Variants of a minibinder against a Bacillota metal-binding protein

A tryptophan in a loop of the target, a metal-binding protein from Bacillota, stood out in a site that also held several cysteines and a helical patch of aromatic and acidic residues. An 86-residue minibinder lay across this site. All structures and binding effects described here came from computation, not measurement.

Target sequence: MDLVKEAIFLGFSGAAVMDTKELVFVPEYRTFCEENLCGCYNVNPACPPESGTAEEMKQRALQYEKTLVLQTMQEDMHDSAQYKKDKLLQNKMTEELAEKMKAEGKTDILIMSAGPYKHNSCMSAYCVDAQKMADAAGMLCWTDDGMVRYFSQILFHE

Starting binder, the first parent sequence: MKISDFETPQDFHREVLRLLEEAYDEGIRTGNKRAAQRRILRIFQDVFGDPDIDPDPELTDEEVEEVFRLVEILMAWLRQQIQFGN

Folding the sequences together gives this model.
Amino acid sequence: MDLVKEAIFLGFSGAAVMDTKELVFVPEYRTFCEENLCGCYNVNPACPPESGTAEEMKQRALQYEKTLVLQTMQEDMHDSAQYKKDKLLQNKMTEELAEKMKAEGKTDILIMSAGPYKHNSCMSAYCVDAQKMADAAGMLCWTDDGMVRYFSQILFHE
Amino acid sequence: MKISDFETPQDFHREVLRLLEEAYDEGIRTGNKRAAQRRILRIFQDVFGDPDIDPDPELTDEEVEEVFRLVEILMAWLRQQIQFGN
């Protein structure tokens, strides 16, 4: 399966495979989560503390050699209901692609979702610097162009 | 200030980001990092709700640079919360 081609076929605006070791982990992000600046600390199993320590989650991610970085892009309507809908769309599309990967025999995978989603922790819970991830993947992330870009990752074995 | 004071988490993140960018950029532009770090620490005290944060401490130059480094990290985190956080 060509993962990038399959992701584009499913409707992702961008997709790239990179080495998981290229991810930048920022342990200070855990402090912000512990102070509940995200609003979901200790709210569900996909969030800290139940999801694990920063180091535990980093090591969990690094067990996988490759990551598929996935992007959708939407016009920014400055509406919280739109942000929730767009994140849900990203996560559903990621879930669909993950199921295709499993059907092809890639059964041991790890998803970093756009915000917490079902059993999946978000990139911020893993302390991943999303701007540096996008840079390494050759994608735009934070911009002032009227668009919102959403990201997820599917980590897998070589 | 608390995330519950806002209609959405994104509104809270945007306001904290705005305050931090203002103080950070002024400190860089003017070269008066000590005045800027005092503003930053007051924002930290308000946002983290920690009364033990001294907003006007006697910091070394290295400690002032650490405050600026932490602001850079927090601003990066806030941007990604706005964009695809909860």

The first variant was F48->H + L74->R + Q83->E. F48 in helix 2 had rested on target E35 and L37. In helix 3, L74 had touched target F32, and Q83 had met target W142 and hydrogen-bonded to the backbone of target C141 and R149. Predicted binding was judged worse than for the parent sequence. R74 formed a salt bridge with target E35, but E83 lost target C141, and binder residues 12, 13, 48 and 77 all lost target L37. Uncovering that leucine probably cost more than the ion pair returned.

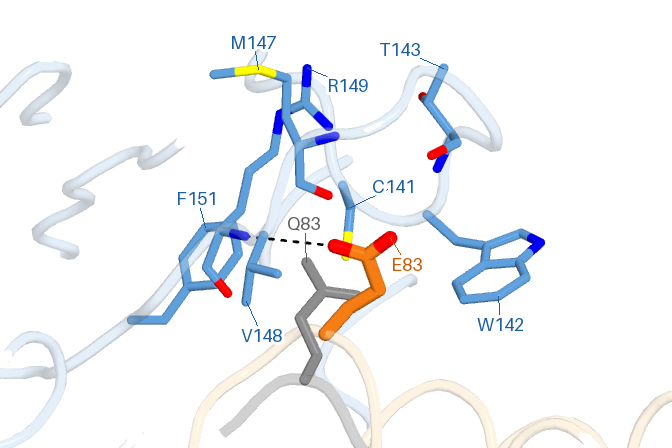
Q83->E near target C141, W142 and R149, with the old side chain gray, the new one orange and target residues blue. Dashes in these pictures mark polar contacts in a single prediction; the discussion ignores those that don't recur across predictions.

Next came V47->I + I73->M + R79->D. V47 in helix 2 had touched target L37, while in helix 3 I73 had covered target E28, Y29 and F32, and R79 had lain against target W142. The computed effect was strongly unfavorable. No reliable placement of the binder emerged, leaving no contacts to explain why.

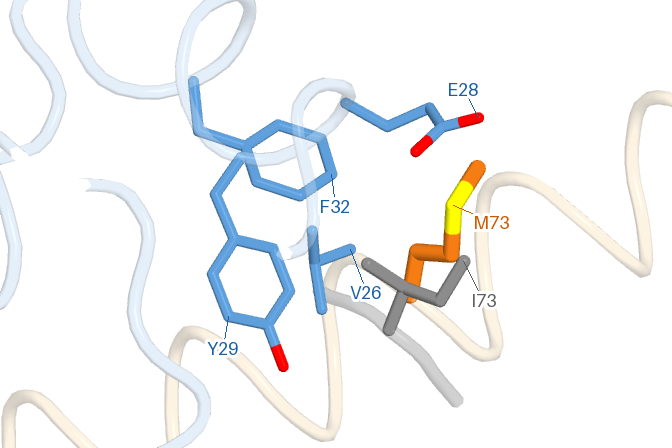
I73->M beside target E28, Y29 and F32.

V47->A + Q80->R altered the valine on target L37 and a helix 3 glutamine that had hydrogen-bonded to target S124 and the backbone of target V128 and A130. The variant was expected to bind far less tightly than the parent sequence. Its position was again uncertain. Arginine may have been too long for the glutamine's niche, although the shortened residue 47 could also have mattered.

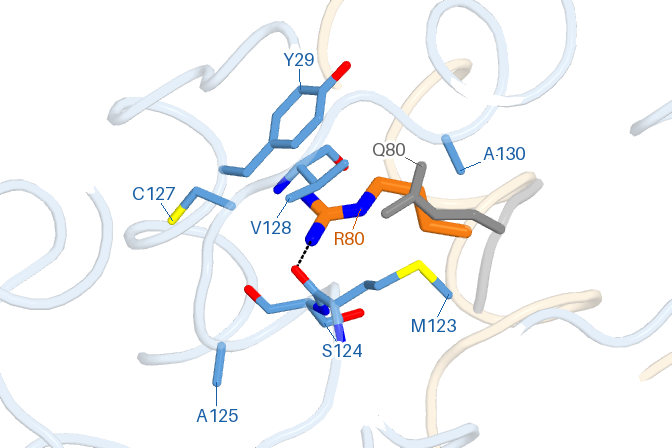
Q80->R among target S124, V128 and A130.

F48->L + L74->I exchanged the ring on target E35 and L37 and the leucine on target F32. My guess from the prediction was that the pair greatly weakened binding, and no trustworthy complex was obtained. Both replacements were hydrophobic, so shape may have mattered here as well as greasiness.

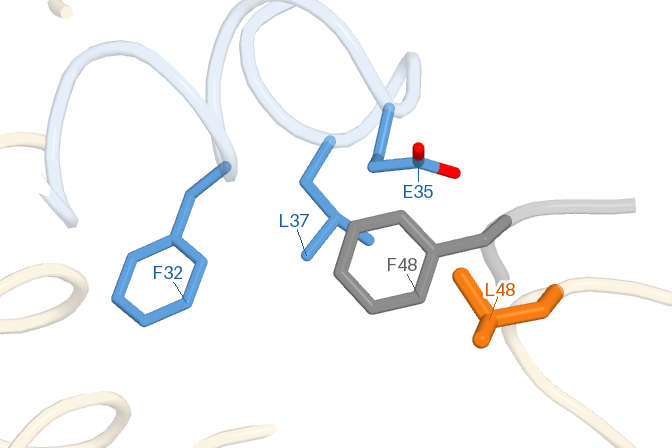
F48->L near target F32, E35 and L37.

In I3->L + Q10->E, the N-terminal loop's I3 had touched target C38, and Q10 in helix 1 had leaned on target Y83. In the model, the pair seemed favorable to binding. L3 only grazed the target loop from N36 to G39, whereas E10 formed a salt bridge with target K87. An acid facing this lysine-bearing helix was the likelier benefit, though it was not tested alone. This became the parent sequence.

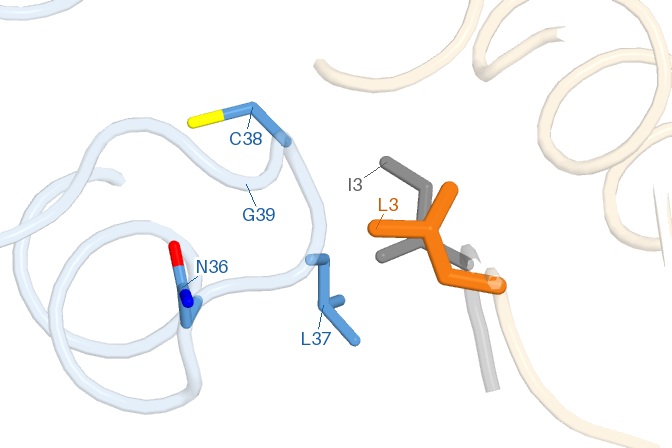
I3->L beside target N36, L37, C38 and G39.

V71->A + F84->S + N86->P followed. V71 in helix 3 had no lasting target contact. In the C-terminal tail, F84 had nestled against target A114, M123, A130 and F151, and N86 against target C40 and P116. Modelled binding was judged better. S84 kept the backbone hydrogen bond to target G115 and added a bond to the backbone of target F151, and P86 reached target C38 as well. A71 stayed clear of the target, while binder E10 and R14 paired with target K84 and D76, respectively. A small polar residue and a rigid proline may have seated the tail more neatly. All three changes were carried forward.

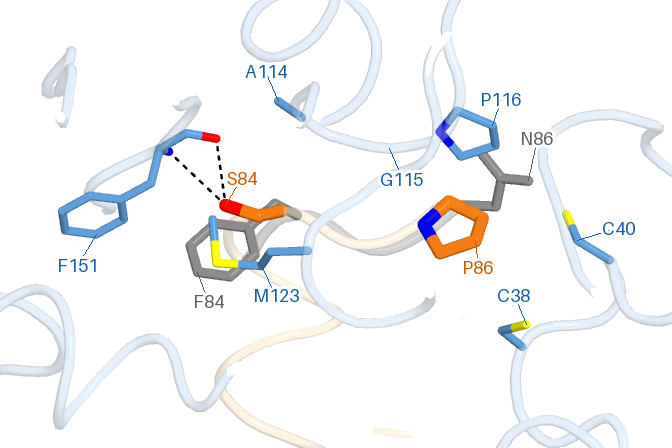
F84->S and N86->P near target C38, C40, G115, P116 and F151.

V47->S + I73->K + P86->Q put polar residues in place of the valine on target L37, the isoleucine on target E28, Y29 and F32, and the proline on target C38, C40 and P116. The computed call was unfavorable. S47 lost steady contact, K73 gained a salt bridge to target E28 but left Y29, and Q86 kept only target C40. Once more, an ion pair apparently failed to repay lost nonpolar contact.

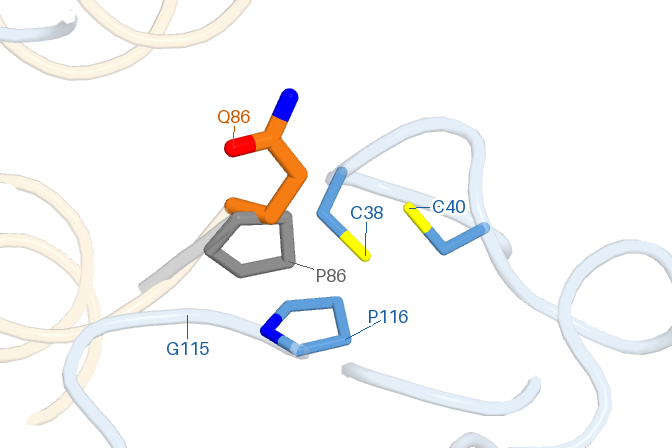
P86->Q near target C38, C40 and P116.

In H13->F + R14->F + A35->G, the first two changes lay in helix 1. H13 had hydrogen-bonded to the backbone of target L37, and R14 had made a salt bridge with target D76 and a hydrogen bond to target Y83. A35 in helix 2 had no steady partner. The variant was predicted to bind more tightly than the parent sequence. F13 settled on target C38 and F14 on target Y83 and W142, while G35 still made no lasting contact. Covering these surfaces with rings plausibly outweighed the lost polar bonds. This became the parent sequence.

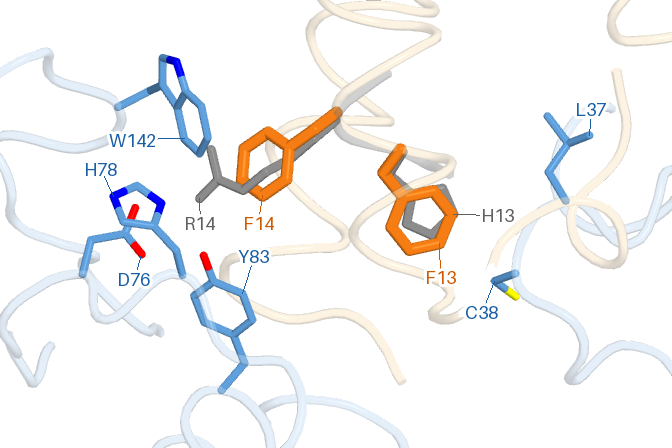
H13->F and R14->F near target L37, C38, D76, Y83 and W142.

E7->P + L70->M changed a loop residue with no steady target contact and a helix 3 leucine that only brushed target E28. My reading of the prediction was that binding stayed about the same. P7 remained off the target, and M70 reached target E28 and F32, perhaps too peripherally to matter. Neither change was kept.

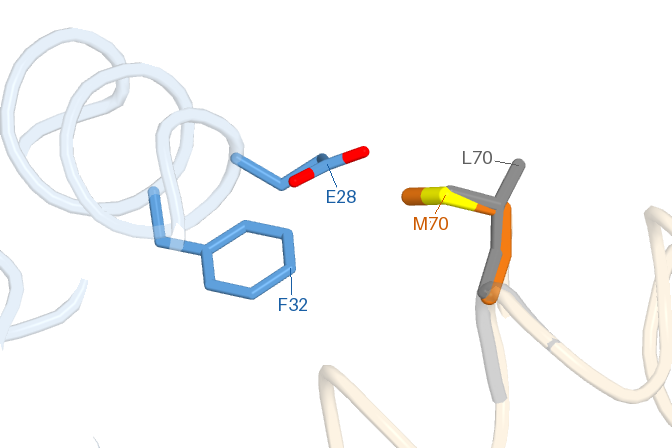
L70->M beside target E28 and F32.

T8->S + T60->S + L70->M combined that change near target E28 with two in loops, where T8 had rested on target S80 and T60 had no regular partner. The set seemed inconsequential for computed binding and was not kept. S8 loosened from target S80, S60 stayed away, and M70 again met target E28 and F32. These shifts were presumably minor or offsetting.

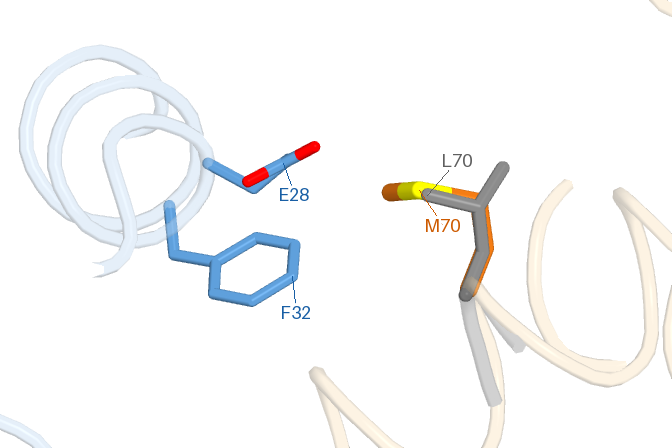
L70->M with target E28 and F32.

A76->V + R79->L + Q81->S lay along helix 3. A76 had skimmed target Y29, R79 had lain on target W142, and Q81 had hydrogen-bonded to target S124 and, through its backbone, to target K87. Predicted binding was judged worse. V76 made only glancing contacts and L79 stayed on the tryptophan, but S81 lost target S124, and binder Q83 lost its bond to target C141. Serine was probably too short to sustain this polar network.

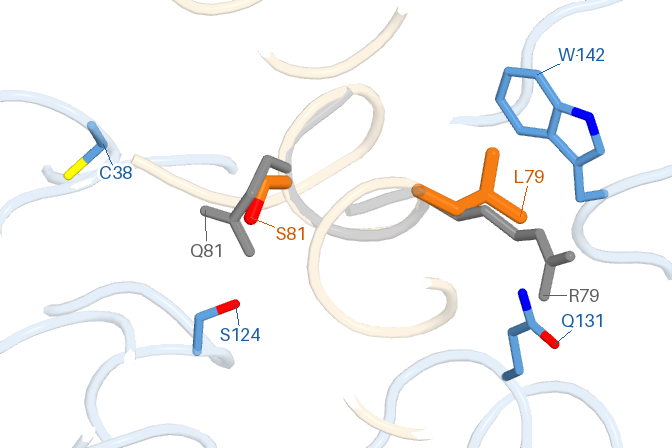
Q81->S and R79->L near target S124 and W142.

L74->M + R79->K + I82->V altered the leucine on target F32 and two helix 3 residues on target W142. The modelled effect was neutral. All three replacements held those contacts, and V82 also touched target Y83, suggesting room for similar side chains. The parent sequence stayed.

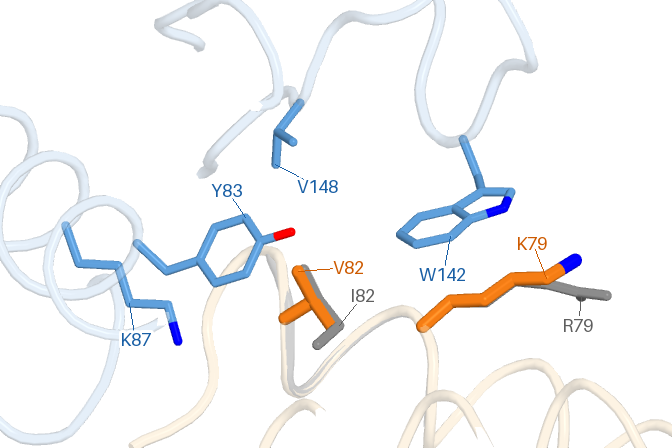
I82->V and R79->K near target Y83 and W142.

F13->H + P86->N restored two starting residues, replacing the ring on target C38 and the proline on target C38, C40 and P116. The variant was expected to bind less tightly than the parent sequence. H13 regained its bond to the backbone of target L37, while N86 moved over to target C122, M123 and S124. Binder L3 lost target C38 too, and binder F14 lost target W142. The new hydrogen bonds apparently did not make up for uncovering these surfaces.

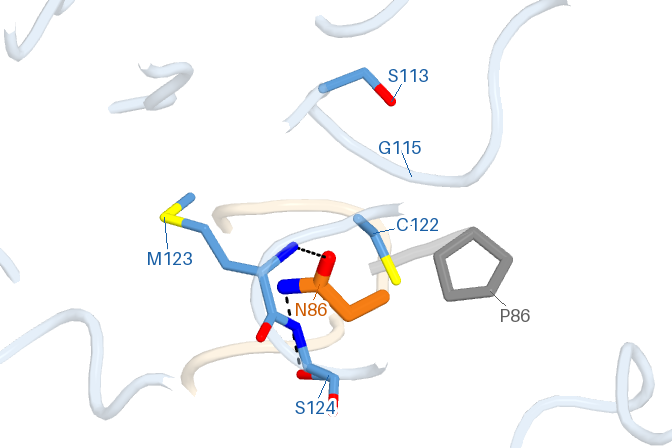
P86->N near target C122, M123 and S124, with the old binder overlaid on the new pose.

D61->E + L70->M involved two helix 3 residues, one without steady target contact and the other just grazing target E28. My guess from the model was that binding was essentially unchanged. E61 found no partner and M70 lay against target E28, again with no evident benefit. Neither change was kept.

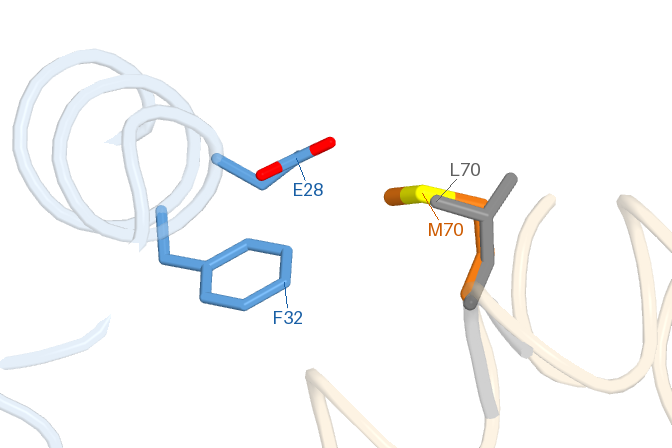
L70->M near target E28 and F32.

In F14->L + F48->H + S84->Y, F14 had covered target Y83 and W142, F48 had covered target F32, E35 and L37, and S84 had bonded to the backbone of target G115 and F151. The combination seemed highly unfavorable to predicted binding. L14 kept both partners, but H48 held only target E35. Y84 made many contacts, including the backbone of target V128 and A130, while binder Q80 lost its bond to target S124. The tyrosine may have crowded that glutamine, adding to the loss of nonpolar cover at position 48.

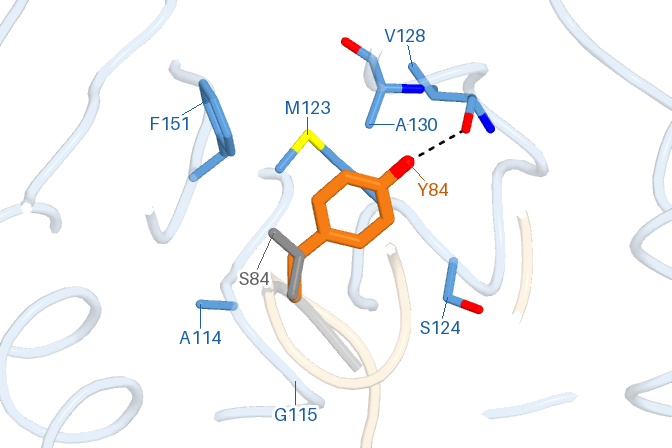
S84->Y among target G115, M123, S124, V128, A130 and F151.

L3->M + L70->F + I82->K replaced residues that had touched target C38, brushed target E28 and rested on target W142, respectively. Computed binding was judged far worse. F70 reached target F32, and K82 stayed on the tryptophan and paired with target D76. However, M3 left target C38, binder E10 lost target S80 and Y83, and binder F12 lost target L37. The N-terminal region may have been unsettled, but the contacts did not fully explain so large a drop.

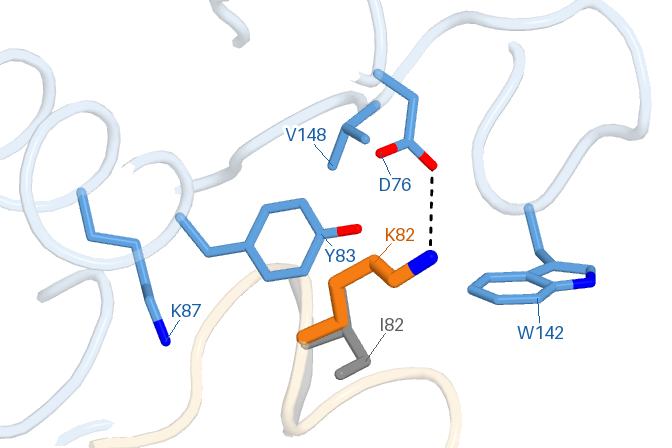
I82->K near target D76, Y83, W142 and V148.

The best design overall carried I3->L + Q10->E + H13->F + R14->F + A35->G + V71->A + F84->S + N86->P. It was predicted to bind far better than the start, with a confidently modelled interface.

Final sequence: MKLSDFETPEDFFFEVLRLLEEAYDEGIRTGNKRGAQRRILRIFQDVFGDPDIDPDPELTDEEVEEVFRLAEILMAWLRQQIQSGP

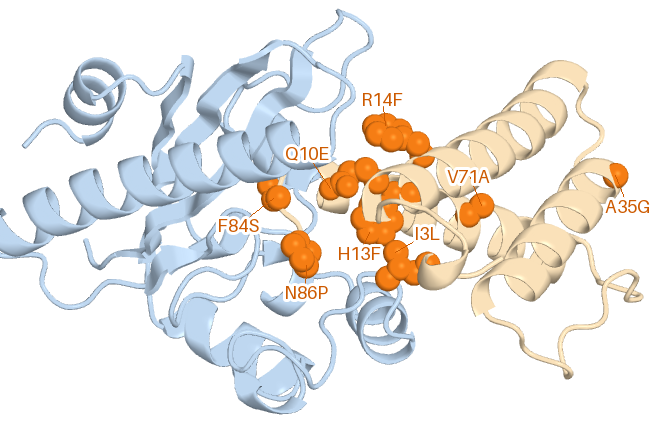
The whole final complex, with the target pale blue, the binder pale orange and side chains that differ from the start as orange spheres.

Because changes came in groups, the preferences at single positions remained inferences. The predictions favored nonpolar cover on target Y29, F32 and L37, supplied by binder F12, V47, F48, I73, L74 and W77, with binder R69 pairing with target E28 at the edge. They favored phenylalanines at binder 13 and 14, on target C38 and on target Y83 and W142, and a glutamate at binder 10, which ended up hydrogen-bonded to target S80.

Toward the C-terminus, the predictions favored keeping glutamines at binder 80, 81 and 83 to bond with target S124 and the site's exposed backbone, a small polar residue at 84, and proline at 86 against target C38, C40 and P116. Similar side chains were tolerated at binder 74, 79 and 82, and methionine at 70 brought no apparent gain. The models argued against replacing binder V47, F48 or I73, placing a bulky ring at 84, or giving up nonpolar contact for a salt bridge.